The target was 2-oxo-4-hydroxy-4-carboxy-5-ureidoimidazoline decarboxylase.

Target sequence: MNPVLDHWNALPADQAKAEILPANGSHEWAEQMVSHRPYPNEQTLFEVADHIWYHLDADARQQAFDSHPRIGQRHAAKEATEKSLAWSSQEQTLSDDERLKQELAEANKQYEEKFDRIFIVCATGKTQQQMLEILRQRLNNDDETEFAEAAEQQRQITQLRLRKWLAGN

Starting minibinder sequence: QSERLRHDLFFRMLDQFKKQMKDTPQNRIAFYELFDRHGDELEQLYRENPGLSDRELFRLWIERYGRGEFQ

All structures and effects on binding described here are a model's predictions, plausible perhaps, but not measured.

The first trial changed binder Phe11 to Asn in helix 1 and Phe35 to Asn in helix 2. Phe11 had rested against target His51, Ile52 and His55, while Phe35 only grazed that His51. With both substitutions in place, the target was predicted to be engaged worse than by the starting design, which remained the incumbent, the best design so far. The variant could not be placed reliably. Small polar amides probably replaced the rings poorly, although the two effects could not be separated.

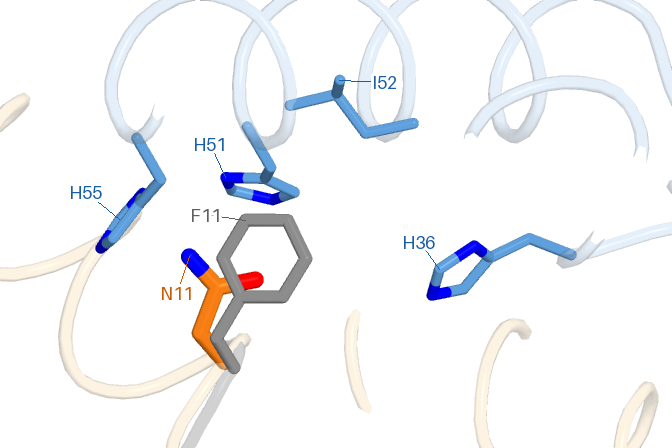
Binder Phe11 to Asn, overlaid on the earlier pose, with the old side chain gray, the new one orange, and target His36, His51, Ile52 and His55 blue. These views use one predicted model apiece and draw its polar contacts as dashes; the text follows the consensus of the predictions, so the two can differ.

The second trial changed binder Phe11 to Thr alone, at the same patch. Following this substitution, the modelled complex was less stable. Its geometry was uncertain, but threonine was presumably too short and polar to cover an isoleucine and two histidines.

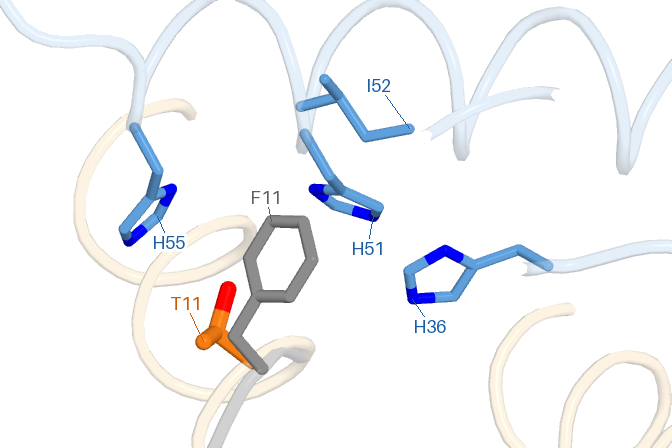
Binder Phe11 to Thr, overlaid on the earlier pose beside target His51, Ile52 and His55.

The third trial changed binder Leu14 to Tyr in helix 1 and Asp36 to His in helix 2. Leu14 had touched target His36, and Asp36 had lain near the similarly charged target Glu47. According to the structural model, the pair greatly increased binding, and the variant became the incumbent. Tyr14 kept the contact with target His36. The binder's new His36 met target Gln43 and hydrogen-bonded to Glu47, while binder Arg28 gained a hydrogen bond to the backbone of target Arg37. Exchanging repulsion for a hydrogen bond plausibly helped, but neither substitution was tested alone.

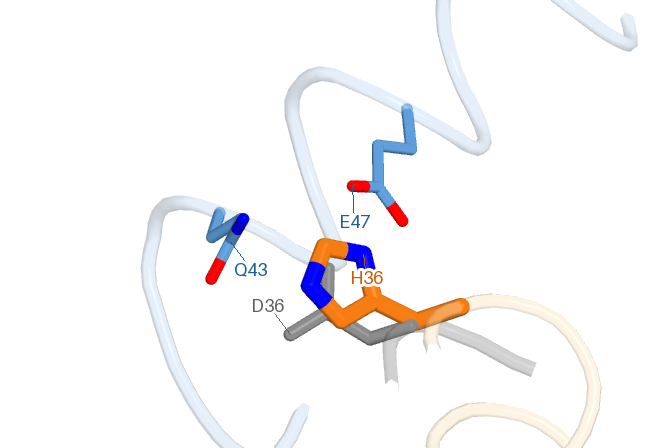
Binder Asp36 to His, with target Gln43 and Glu47.

The fourth trial changed binder Phe10 to Asn and Phe35 to Leu. Phe10, in helix 1, had contacted target His36, Val48 and His51, and Phe35 also leaned on that His51. With these substitutions in place, predicted engagement was far worse than the incumbent's. No dependable arrangement emerged, perhaps because both rings around target His51 had gone.

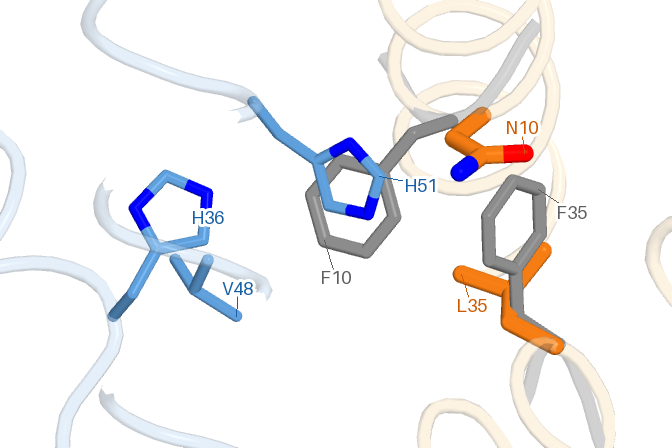
Binder Phe10 to Asn and Phe35 to Leu, overlaid on the earlier pose beside target His36, Val48 and His51.

The fifth trial changed binder Tyr32 to Leu in helix 2. The tyrosine had hydrogen-bonded to the backbone of target His36 and lain against Thr44 and Val48. Following the substitution, the computed complex was far less stable. Leu32 touched target Tyr39, Pro40 and Thr44, and binder Glu33 also reached that proline. In this sequence context, the new contacts apparently did not repay those lost.

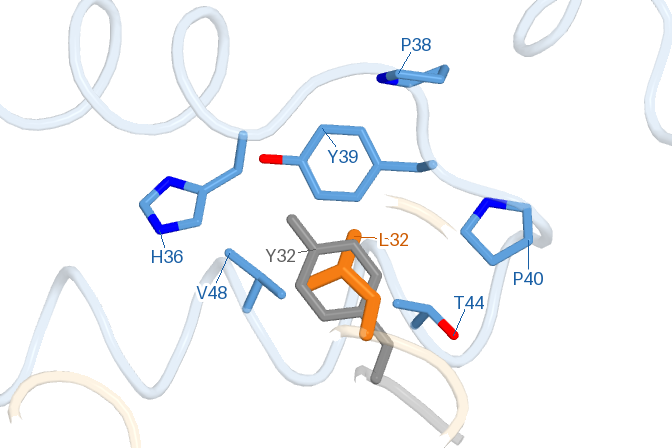
Binder Tyr32 to Leu, with target His36, Tyr39, Pro40, Thr44 and Val48.

The sixth trial changed binder Phe10 to Ala and Arg28 to Glu. Phe10 had covered target His36, Val48 and His51; Arg28, in helix 2, had lain along target Arg37 and hydrogen-bonded to its backbone and that of Ser35. According to the model, the pair sharply decreased binding. The binder's position was unresolved, and the loss of either the ring or the hydrogen-bond donor could have been responsible.

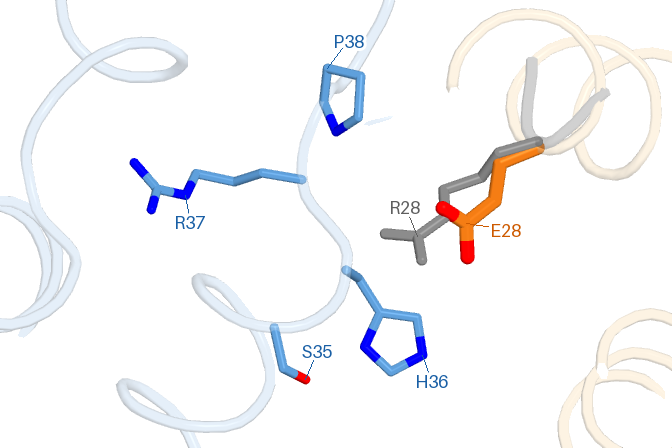
Binder Arg28 to Glu, overlaid on the earlier pose beside target Ser35, His36, Arg37 and Pro38.

The seventh trial changed binder Phe10 to Asn and Tyr14 to Asp, replacing two rings that shared target His36 as a partner. With both in place, the target was predicted to be engaged far worse than by the incumbent. The model found no convincing placement. Short polar groups probably covered the histidine poorly, though their separate costs were unknown.

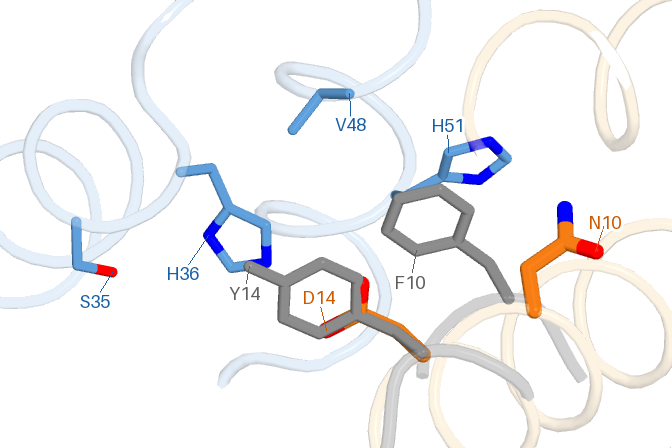
Binder Phe10 to Asn and Tyr14 to Asp, overlaid on the earlier pose beside target Ser35, His36, Val48 and His51.

The eighth trial changed binder Phe11 to Tyr, adding a hydroxyl to the ring that met target His51, Ile52 and His55. Following this substitution, the modelled complex was less stable. Of those partners, Tyr11 kept only His55. Together with the threonine result, this suggested that the patch preferred a large, wholly nonpolar side chain.

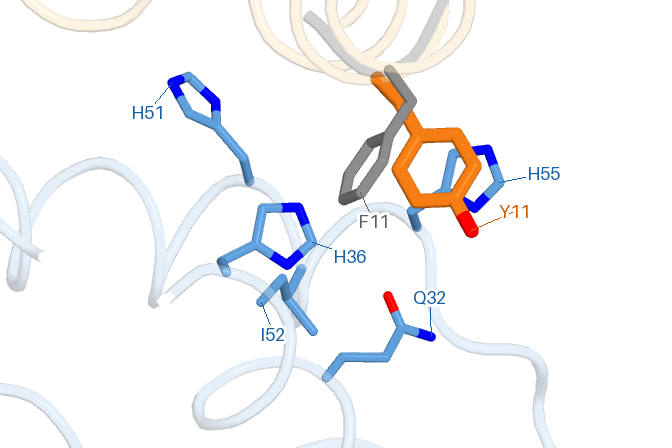
Binder Phe11 to Tyr, with target His51, Ile52 and His55.

The ninth trial changed binder Arg28 to Gln, at the position bonded to the backbone of target Ser35 and Arg37. According to the model, this greatly decreased binding. No new contacts could be assigned with confidence. Glutamine can donate hydrogen bonds, but it probably lacked the reach and multiple donors that suit arginine to backbone carbonyls.

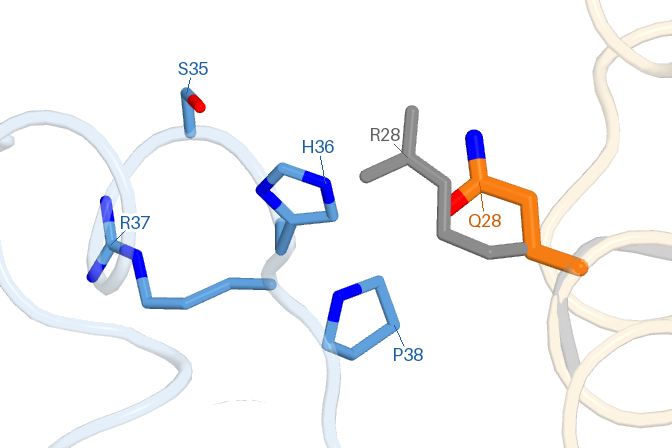
Binder Arg28 to Gln, overlaid on the earlier pose beside target Ser35, His36, Arg37 and Pro38.

The tenth trial changed binder Phe10 to Met, opposite target His36, Val48 and His51. With methionine in place, predicted engagement was far worse than the incumbent's. The binding geometry was doubtful. Nonpolar character alone seemed insufficient, and a flat, rigid ring may have fitted the histidines better than a flexible chain.

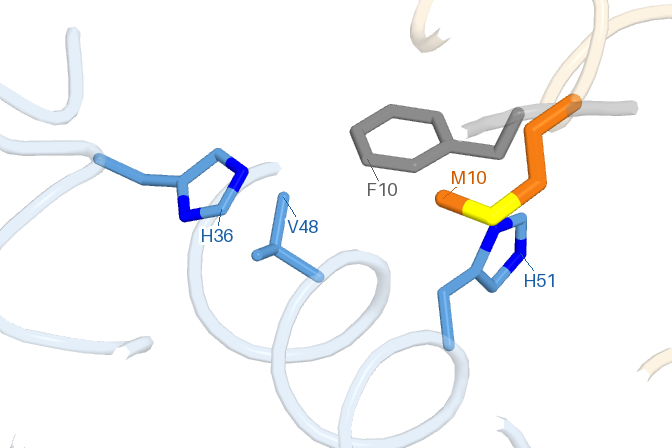
Binder Phe10 to Met, with target His36, Val48 and His51.

The eleventh trial changed binder Tyr32 to Thr, where the tyrosine spanned target Thr44, Val48 and the His36 backbone. Following the substitution, the computed complex was far less stable. It had no well-defined arrangement; threonine retained a hydroxyl but presumably could not carry it far enough.

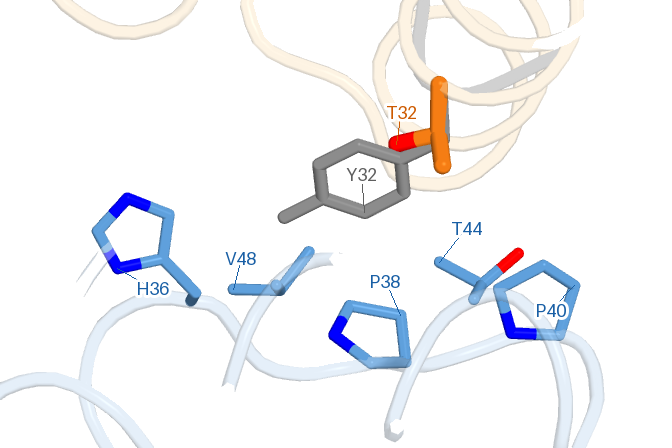
Binder Tyr32 to Thr, overlaid on the earlier pose beside target His36, Thr44 and Val48.

The twelfth trial changed binder Ile29 to Leu in helix 2, where isoleucine touched Pro40 in a target loop. According to the model, binding decreased greatly. No trustworthy contacts were available to explain this, although moving the branch point outward might have crowded the loop.

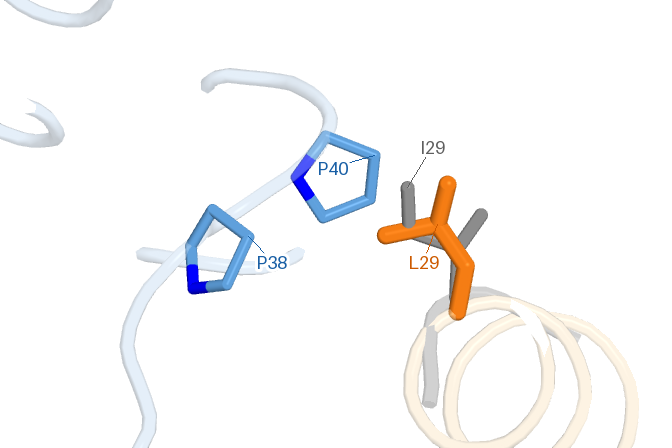
Binder Ile29 to Leu, with target Pro38 and Pro40.

The thirteenth trial changed binder Tyr32 to Met, again facing target His36, Thr44 and Val48. With this substitution in place, the target was predicted to be engaged far worse than by the incumbent. The binder could not be positioned with any certainty. Methionine lacked the hydroxyl and was perhaps too flexible to compensate through packing.

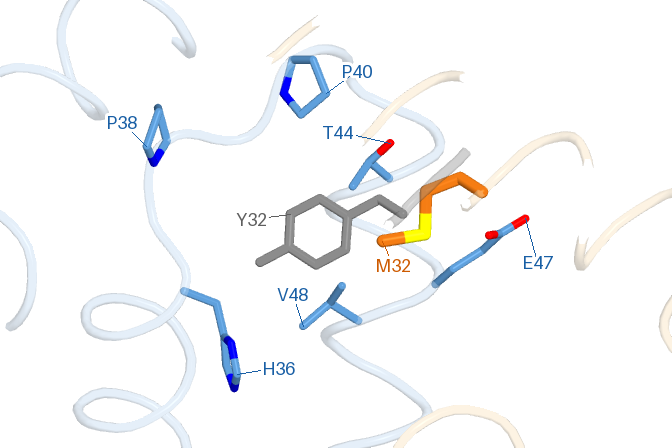
Binder Tyr32 to Met, with target His36, Pro40, Thr44 and Val48.

The fourteenth trial changed binder Ile29 to Ala, at the contact with target Pro40. Following this substitution, the modelled complex was more stable, and the variant became the incumbent. Ala29 still touched the proline. A methyl group apparently sufficed, and may have let the helix sit against the loop more easily than either isoleucine or leucine did.

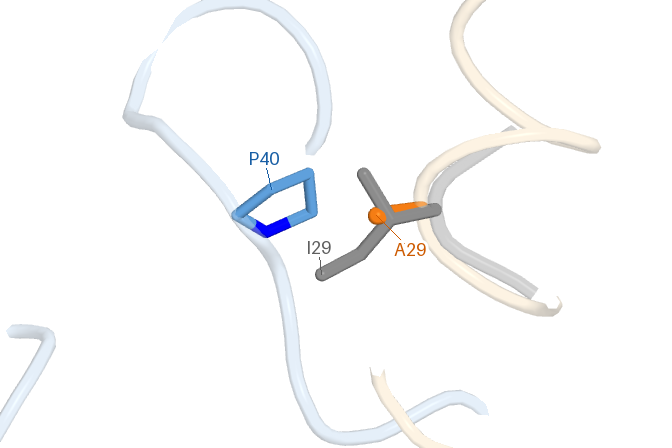
Binder Ile29 to Ala, with target Pro40.

The fifteenth trial changed binder Tyr32 to Phe. The tyrosine now touched target Pro40 as well as Thr44 and Val48, and still bonded to the target's His36 backbone. According to the model, the substitution greatly decreased binding. Phe32 met target Tyr39, Thr44 and Val48 without that bond. Target His36 also lost its contact with binder Phe10 and a backbone hydrogen bond from binder Arg28. New hydrogen bonds from binder Glu3 and Tyr14 to target Tyr54 and His36, respectively, apparently did not compensate. The ring seemed to suit this site only with its hydroxyl.

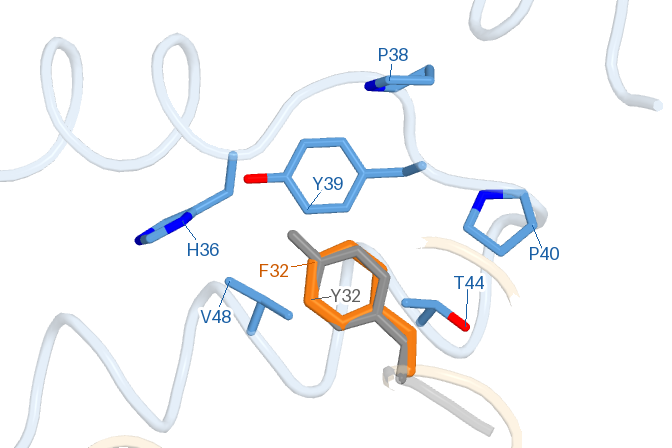
Binder Tyr32 to Phe, with target His36, Tyr39, Pro40, Thr44 and Val48.

The sixteenth trial changed binder Tyr32 to Leu, now alongside Ala29, starting from the same tyrosine contacts. With leucine in place, the target was predicted to be engaged better than by the incumbent, and the substitution was kept. Leu32 touched target Tyr39, Pro40 and Thr44, just as in the fifth trial, so its own contacts did not explain the reversal. This time binder Glu33 hydrogen-bonded to target Asn41 and binder His36 reached target Thr44, while binder Arg28 lost its hold on target Ser35 and His36. The two leucine variants differed only at position 29, so the smaller alanine probably allowed helix 2 to settle differently against the loop.

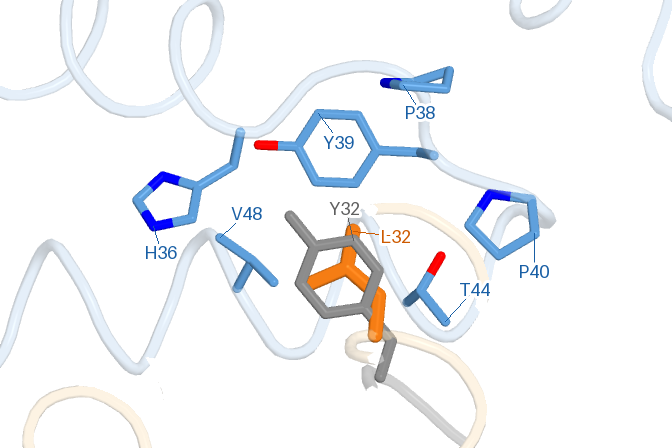
Binder Tyr32 to Leu, with target His36, Pro38, Tyr39, Pro40, Thr44 and Val48.

This variant was the best overall and was predicted to bind far better than the start. It carried Leu14 to Tyr, Ile29 to Ala, Tyr32 to Leu and Asp36 to His.

Final sequence: QSERLRHDLFFRMYDQFKKQMKDTPQNRAAFLELFHRHGDELEQLYRENPGLSDRELFRLWIERYGRGEFQ

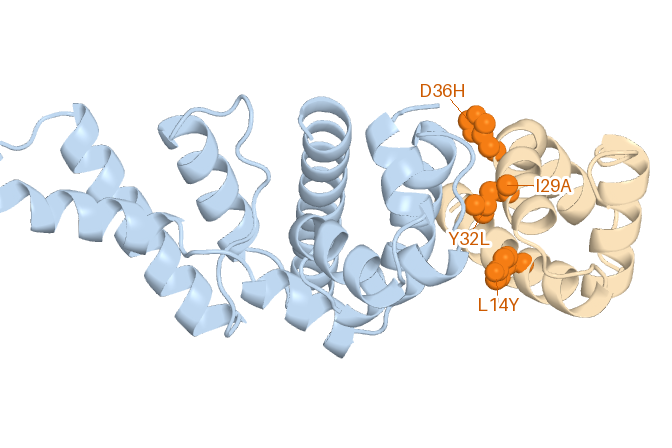
The final complex, with the target pale blue, the binder pale orange, and side chains that differ from the start as orange spheres.

On binder helix 1, the predictions favored rings against the target's histidines: Phe10 against His36, Val48 and His51, and Phe11 against His51, Ile52 and His55. Methionine at position 10 and more polar residues at 11 were disfavored. Binder Tyr14 also met target His36, and binder His7, never varied, touched target Asp50 and Tyr54 and hydrogen-bonded to His51.

On binder helix 2, they favored arginine over glutamine at position 28 to reach the target's loop backbone, and alanine over bulkier residues at 29 against target Pro40. Histidine at 36, tested only together with Tyr14, offered target Glu47 a hydrogen-bond partner in place of a like charge. Position 32 called for tyrosine beside Ile29 but did best with leucine beside Ala29; threonine and methionine fared poorly in the former setting, and phenylalanine in the latter. The predictions therefore favored choosing positions 29 and 32 as a pair.